Side-chain substitutions in a nanobody against a PRD domain-containing protein

The target was a PRD domain-containing protein from Peribacillus simplex: MKAMLELNHKEVKQIILKSDDEEKCREILNRLQLFITENEMQPTDVQWLSLVSHVSAMVDRSVNGEVIQGFHASLFSEVSHASIEMAEKVCGWITRLHEDEKYLLSIHFENIKNNKQ

The starting nanobody, numbered sequentially along its chain: QVQLQESGGGLVQAGGSLRLSCAASGRTSGIISVGWFRKAPGKEREFVAAIGWRSGRTYYADSVKGRFAFSRDNAKNTVYLQMNSLKPEDTAVYYCVALALLYDPSLGEPVELYWGQGTQVTVSS

In silico complex, binder last:
């Protein structure tokens, strides 16, 4: 497992410490780390930090009762169904998210998938 | 970190045509797709059209299919919306929007929508 994927890593710890609910953030990021490993994804360090930052913000929205504005899914027509399905699973770990959160998150999984190109 | 500049709006009679432009600047390499939305008084904001930034594939709302055509000029980072057979119900402020993935650890969330300021389209009967 890459050292950056571990939640002890300095930059990941900073994201957790800044969150509105450290315990919930750590719980969700632990699941995310396992999800990445189980699906044999290989994000770069920048991609991983970007994904962690995004998921931490989703947890904060859930805790705070903030809801993103909706949009039209056609803006995401270039994203594969597989990437959207992965994002949907992760969103399912977090309560009270807007249904369109999976589309925003799917960009990360699509980007990581394209590393092998 | 993406800026969008709309132009091409104006007053036109029913049955007429207008071409809207949306010029993107800034970190345009992060753009994934661009869309047009419109807002008429007393109505909710409505999707009009989208185009994949790299692919050029276009998508349209049912209300504009066959009348509007979305295109791009890769050399100028600009997209166009050709609006034909305009009707009074097309009257609205039209907004360009870009979906982009930009990572900067000092700036917050990496996936964002960037909106233009809007351009007024008025179709008189």
């Amino acid at each position: 497992m890459k050292a950056m994927l571990e939640l002890n890593h300095k930059e990941v710890k900073q994201i957790i410490l800044k969150s509105d609910d450290e315990e919930k953030c750590r719980e969700i990021l632990n699941r995310l780390q396992l999800f990445i490993t189980e699906n044999e994804m290989q994000p770069t360090d920048v991609q991983w930090l970007s994904l962690v930052s995004h998921v931490s913000a989703m947890v904060d929205r859930s805790v705070n009762g903030e809801v993103i504005q909706g949009f039209h899914a056609s803006l995401f027509s270039e994203v594969s169904h597989a990437s959207i399905e992965m994002a949907e699973k992760v969103c399912g770990w977090i309560t009270r998210l807007h249904e369109d959160e999976k589309y925003l998150l799917s960009i990360h999984f699509e980007n990581i998938k394209n590393n092998k190109q | 970190q993406v800026q969008l500049q709309e132009s091409g709006g104006g007053l036109v009679q029913a049955g007429g045509s207008l071409r809207l432009s949306c010029a993107a600047s800034g970190r345009t390499s992060g753009i994934i797709s661009v869309g047009w939305f419109r807002k008429a008084p007393g109505k909710e904001r409505e999707f009009v059209a989208a185009i994949g930034w790299r692919s050029g594939r276009t998508y349209y709302a049912d209300s504009v299919k066959g009348r509007f055509a979305f295109s791009r000029d890769n050399a100028k980072n600009t997209v166009y919306l050709q609006m034909n057979s305009l009707k009074p119900e097309d009257t609205a402020v039209y907004y360009c929007v870009a979906l982009a993935l930009l990572y900067d650890p000092s700036l917050g969330e990496p996936v964002e929508l960037y909106w233009g300021q809007g351009t007024q389209v008025t179709v008189s009967s």

All structures and binding changes described here are computational predictions, and none was measured.

1. The first mutant carried Gly52→Met in the binder's CDR2, where glycine only grazed the target's Glu78. It ranked level with the starting sequence, which remained the working design. Methionine reached target residues Leu75, Ser77 and Glu78, while binder Leu101 lost contact with the target's Asn111. The gain and the loss may have offset each other.

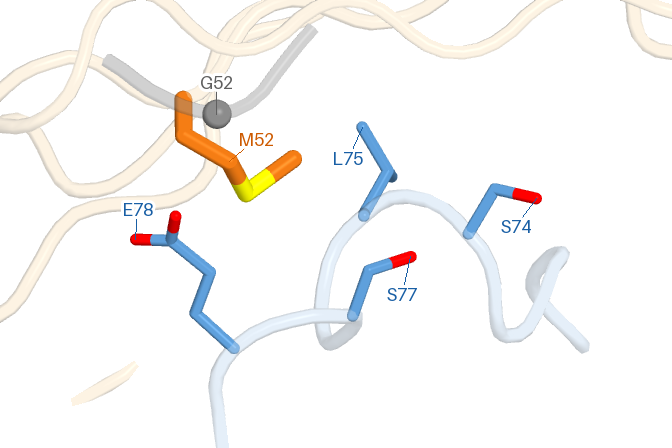
Gly52→Met beside target Leu75, Ser77 and Glu78, with the old side chain gray, the new one orange and target residues blue. The close-ups each come from a single predicted structure, whose polar contacts are dashed; a bond that most other predictions lack is treated as absent in the text.

2. Leu99→Trp enlarged a CDR3 residue that rested against the target's Phe76. The predicted effect was negative, and leucine was kept. Tryptophan touched both Leu75 and Phe76 of the target, but binder Phe37 came away from target His72. The large, rigid indole probably made its contacts at a neighbor's expense.

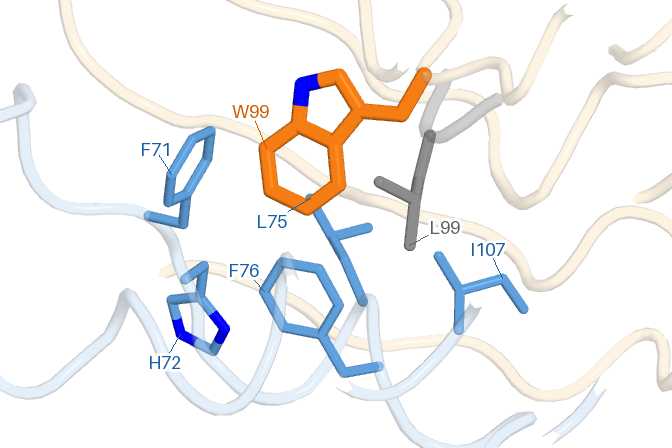
Leu99→Trp near target His72, Leu75 and Phe76.

3. Two lysines were introduced together, Gly35→Lys in CDR1 and Tyr59→Lys in CDR2. The glycine had lightly touched target Leu75, and the tyrosine had lain against target Ser77. The calculation strongly disfavored this mutant, and it was dropped. No reliable binding arrangement emerged. A long, charged side chain beside the nonpolar Leu75 would plausibly be costly, but the two substitutions could not be judged separately.

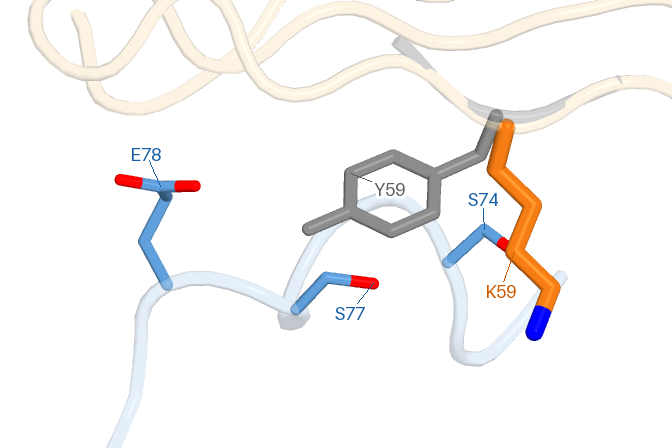
Tyr59→Lys, overlaid on the earlier design's pose, with target Ser74, Ser77 and Glu78.

4. Ser33→Phe replaced a CDR1 residue that hydrogen-bonded to the backbone of target Leu75. By the score, the mutant was neither superior nor inferior, so serine stayed. The ring contacted the target's Leu75, Phe76, Val79 and Ile107. Elsewhere, the backbone of binder Gly108 gained a hydrogen bond to target Ser53, and binder Glu109 left target Ala57. The new nonpolar packing seems to have roughly paid for the serine's lost hydrogen bond.

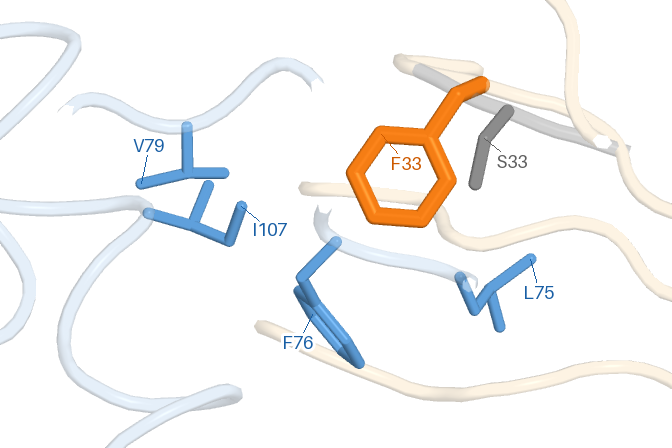
Ser33→Phe among target Leu75, Phe76, Val79 and Ile107.

5. Tyr59→Leu removed the CDR2 ring that lay against the target's Ser77. The predicted effect was neutral, and the working design was unchanged. Leucine settled against target Ser74 instead. This suggested that a modest contact with these small polar residues required neither an aromatic ring nor its hydroxyl.

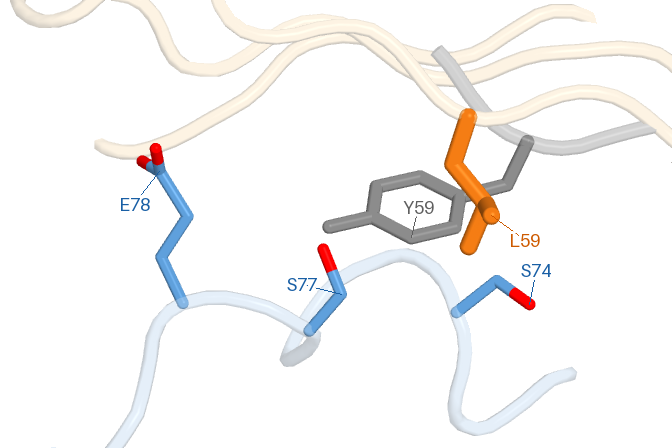
Tyr59→Leu beside target Ser74 and Ser77.

6. In CDR3, Leu101→Met altered a residue touching target Ile107 and Asn111. The mutant ranked about the same and was not adopted. Methionine held on to target Ile107 and exchanged Asn111 for His108. Binder Tyr103 moved from target Leu49 to Gln47 and hydrogen-bonded to Asn111, while the binder's Gly108 backbone bonded to target Ser53. A flexible nonpolar side chain of similar size apparently served as well as leucine.

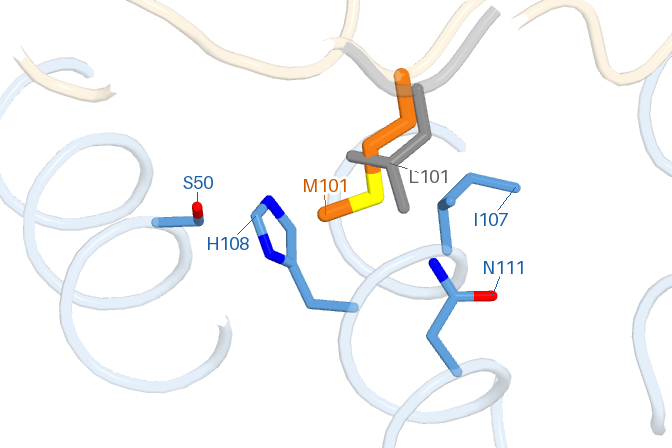
Leu101→Met with target Ile107, His108 and Asn111.

7. Leu113→Phe changed a CDR3 residue whose partner was Phe71, in a target loop. The calculation favored this mutant, and it became the working design. Phenylalanine kept that contact and also reached Leu75, Phe76 and Leu104 in the target's helices. The backbone hydrogen bond from binder Gly108 to target Ser53 appeared as well, but it had also arisen in neutral mutants. The likelier explanation was that the flat ring filled this aromatic and aliphatic cluster more completely than leucine had.

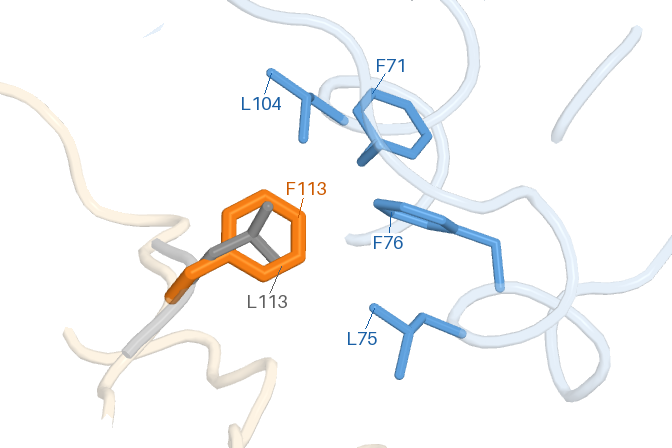
Leu113→Phe among target Phe71, Leu75, Phe76 and Leu104.

8. Ile32→Leu and Ser33→Thr were combined in CDR1. The isoleucine had rested on target Ile107, and the serine had bonded to the backbone of target Leu75. This mutant was inferior by the score and was set aside. Threonine preserved the hydrogen bond and added packing against Leu75, but leucine only brushed the target's Glu78, Val79 and Ile107. In CDR3, Leu99 lost target Leu75, Pro110 lost target His54, and Glu109 lost its salt bridge to target Arg61. These conservative changes may have loosened the fit beyond their own loop, though neither could be blamed alone.

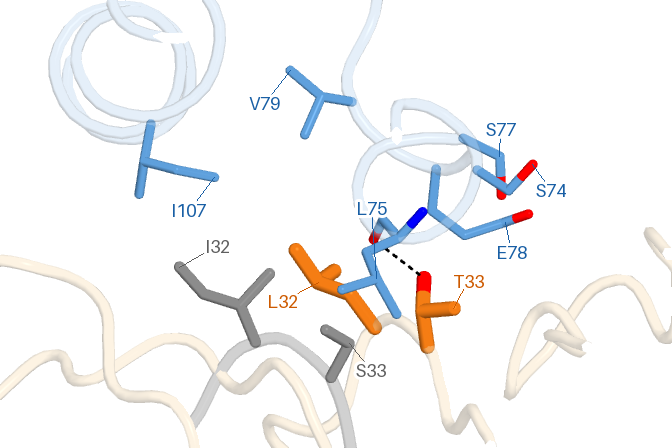
Ile32→Leu and Ser33→Thr near target Leu75, Glu78, Val79 and Ile107.

9. Gly52→Met in CDR2 was paired with Ser106→Phe in CDR3. The glycine had just reached target Glu78, and the serine had no lasting contact with the target. The predicted effect was positive, and both substitutions entered the working design. Methionine again met target Leu75, Ser77 and Glu78, whereas phenylalanine only skimmed target Ile15 and Leu49. The binder repositioned: its Leu107 lay against target Ser53 and took over the backbone hydrogen bond from its Gly108, and its Glu109 met target Val46. Binder Leu101 and Tyr103 lost target Asn111 and Ser50, respectively. Met52 alone had been neutral in the starting sequence, but Phe106 was never tested alone, so the credit belonged to the pair.

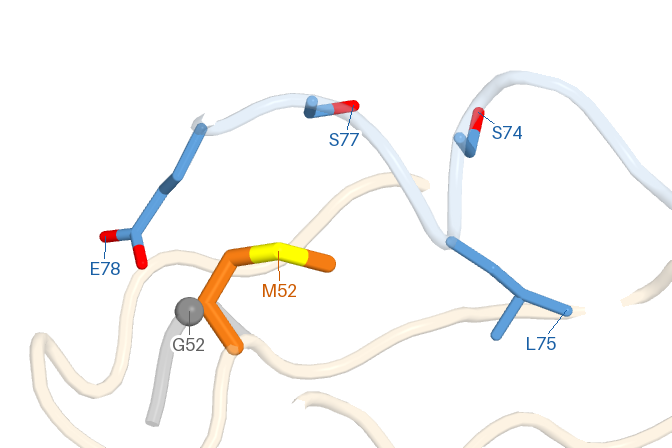
Gly52→Met with target Leu75, Ser77 and Glu78.

10. Leu99→Asn put an amide where the CDR3 leucine now touched both Leu75 and Phe76 of the target. The mutant ranked far lower and was discarded. The model could not place it on the target with confidence. Asparagine is close to leucine in size, but it would have to give up water for side chains that offer no hydrogen bonds. Together with the tryptophan result, this suggested that the site needed both nonpolar character and moderate size.

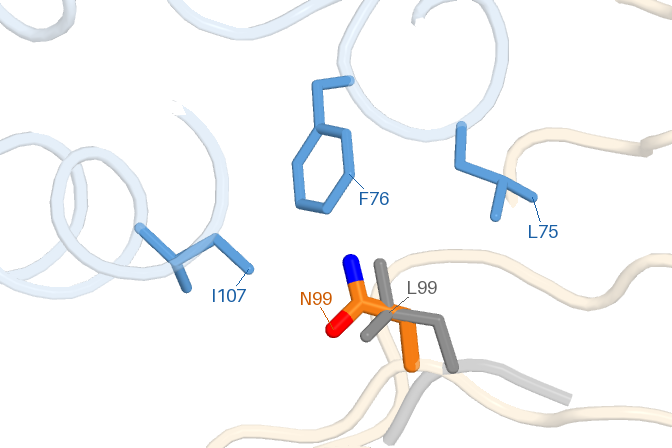
Leu99→Asn near target Leu75, Phe76 and Ile107.

11. Val111→Phe enlarged a CDR3 residue that sat against the target's helical Ile107 and His108. The predicted effect was strongly negative, so valine remained. No dependable pose was found, leaving no new contacts to examine. The space beside this helix was probably too tight for a benzyl side chain.

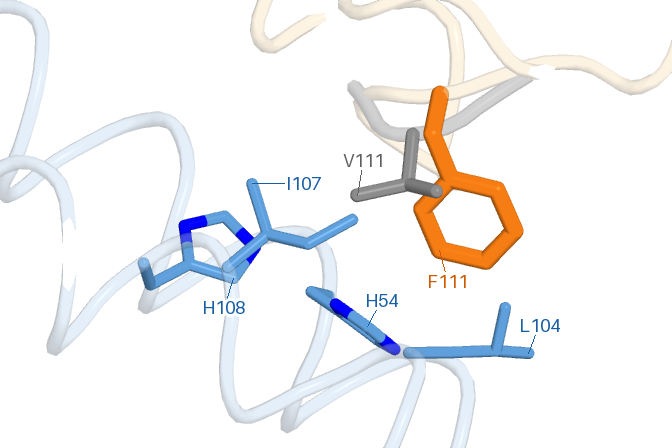
Val111→Phe with target His54, Leu104, Ile107 and His108.

12. Phe113→Trp was made in CDR3, where phenylalanine contacted the target's Gly70, Phe71, Phe76 and Leu104. By the score, the mutant was far inferior, and it was not kept. Tryptophan retained only Phe71 and Leu104. Binder residues Leu99, Glu109 and Trp115 also lost target Leu75, Val46 and Gly70, respectively. The indole was likely too large to seat in the cluster, so it disturbed the surrounding interface.

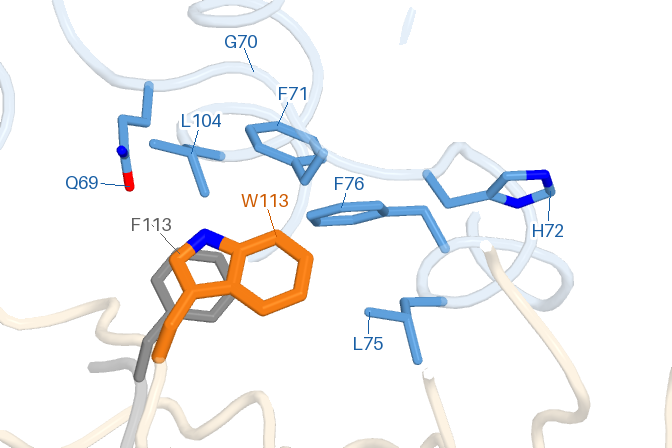
Phe113→Trp among target Gly70, Phe71, Phe76 and Leu104.

13. Phe113→Ile placed a branched aliphatic side chain at the same site, against target Gly70, Phe71, Phe76 and Leu104. It ranked lower, and phenylalanine stayed. Isoleucine touched only the target's Phe71 and Leu75, and the binder shifted. Its Arg57 and Glu109 formed salt bridges with target Glu78 and Arg61, and its Tyr103 regained target Ser50, but its Tyr59 and Leu107 left target Ser74 and Ser53. The new salt bridges apparently did not compensate for the losses. Leucine and isoleucine both seemed to underfill a space that tryptophan overfilled.

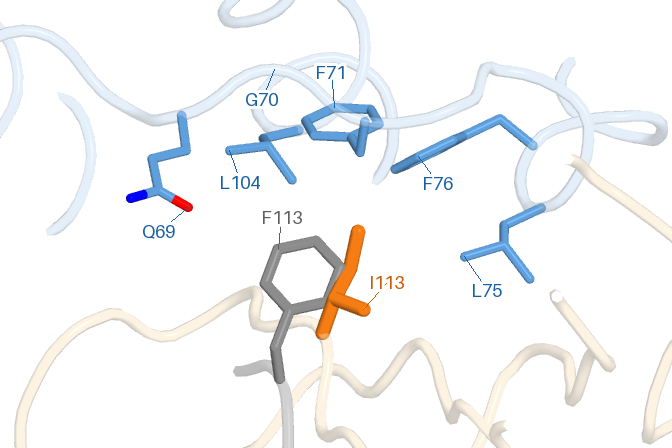
Phe113→Ile among target Phe71, Leu75, Phe76 and Leu104.

14. Ala50→Ile and Ser55→Asn were made together in CDR2. The alanine had sat against target Ser74, and the serine had hydrogen-bonded to target Glu78. The pair was heavily disfavored by the calculation and was dropped. In the altered pose, isoleucine touched target Leu75, while asparagine had no stable partner. Binder Ser33 and Met52 lost their packing against Leu75, and binder Phe47 left target His72. New contacts did form, from binder Arg54 to target Asn114 and from binder Arg57 (a salt bridge) and Tyr59 to target Glu78. Crowding at position 50, the missing hydrogen bond at 55, or both could have been responsible.

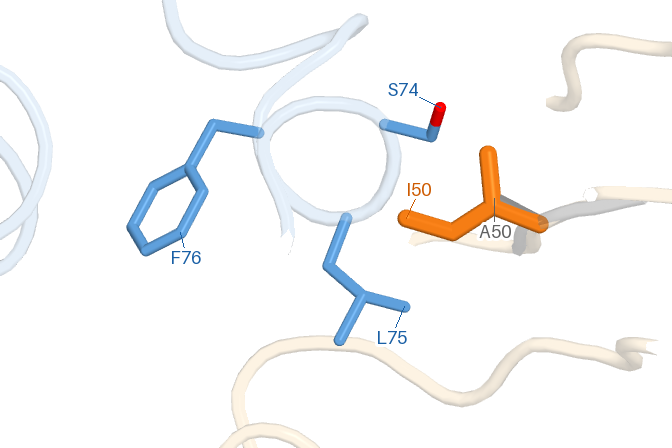
Ala50→Ile, with the old binder overlaid on the new pose, near target Ser74, Leu75 and Phe76.

15. Leu101→Phe introduced a ring where the CDR3 leucine lay against target Ile107. This mutant ranked much lower, and leucine was retained. Phenylalanine still touched Ile107 and added the target's Asn111, so the contacts did not explain the result. Since methionine had been tolerated, the ring's bulk or rigidity was a possible cause.

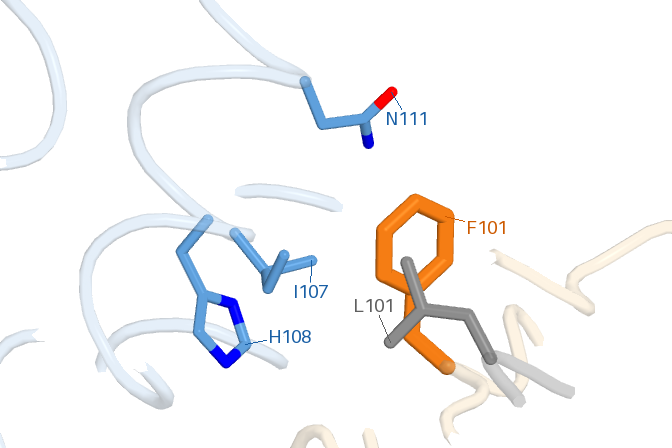
Leu101→Phe with target Ile107, His108 and Asn111.

16. Pro105→Gln changed a CDR3 residue that made only glancing contact with target Glu11 and Leu49. The mutant was superior by the score and became the working design. Glutamine itself only brushed target Val46 and Leu49, but its neighbors rearranged. Binder Leu101 gained target His108, and binder Tyr103 gained target Gln47 and Ser50. Binder Leu107 lost its packing and hydrogen bond with target Ser53, and binder Glu109 left target Val46. Removing proline's backbone constraint may have let the loop settle more favorably.

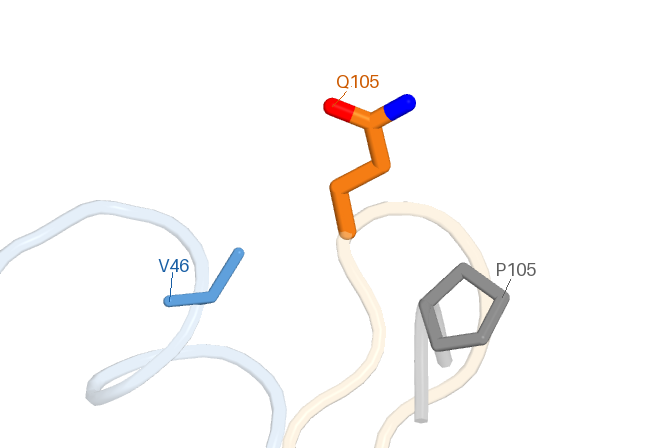
Pro105→Gln, with the old binder overlaid on the new pose, beside target Val46.

The best design overall carried Gly52→Met, Pro105→Gln, Ser106→Phe and Leu113→Phe. It ranked far higher than the start and had a confidently predicted interface: QVQLQESGGGLVQAGGSLRLSCAASGRTSGIISVGWFRKAPGKEREFVAAIMWRSGRTYYADSVKGRFAFSRDNAKNTVYLQMNSLKPEDTAVYYCVALALLYDQFLGEPVEFYWGQGTQVTVSS

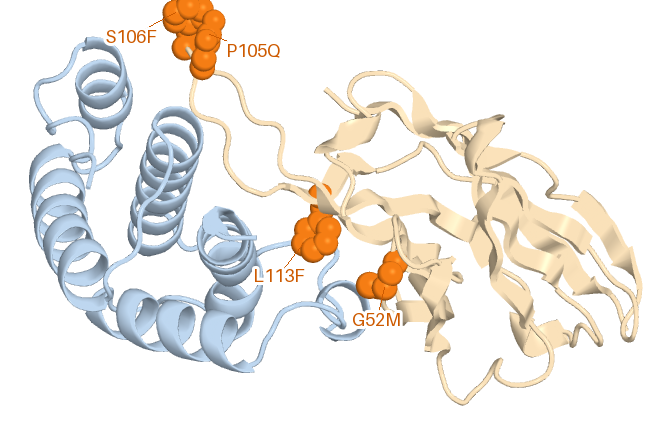
The final complex, with the target pale blue, the binder pale orange and the side chains that differ from the start as orange spheres.

The predictions favored a binder that closely fitted the target's nonpolar cluster of Phe71, Leu75, Phe76 and Leu104. At binder position 113, phenylalanine was preferred to leucine, isoleucine and tryptophan. Position 99, against target Leu75 and Phe76, favored leucine over a larger or polar replacement. Along the target's Ile107 and His108, the calculation preferred valine at binder position 111 and leucine or methionine at 101, with binder Ile32 also touching Ile107. Framework residues Phe37, Phe47 and Trp115 covered the target's loop around Gly70 and His72.

The modelled hydrogen bonds ran from binder Ser33 to the backbone of target Leu75, from binder Ser55 to target Glu78, from binder Tyr103 to target Asn111, and from the CDR3 backbone to target Ser50, Ser53 and His54. Binder positions 33 and 59 tolerated phenylalanine and leucine, respectively. Gln105 was favored despite little direct contact, as was Phe106 in company with Met52.

The predictions argued against tryptophan at binder positions 99 and 113, phenylalanine at 101 and 111, and asparagine at 99. They also disfavored the pairs Lys35 with Lys59, Leu32 with Thr33, and Ile50 with Asn55. Overall, they favored nonpolar side chains matched to the available space, since extra bulk or extra contacts alone did not reliably improve predicted binding.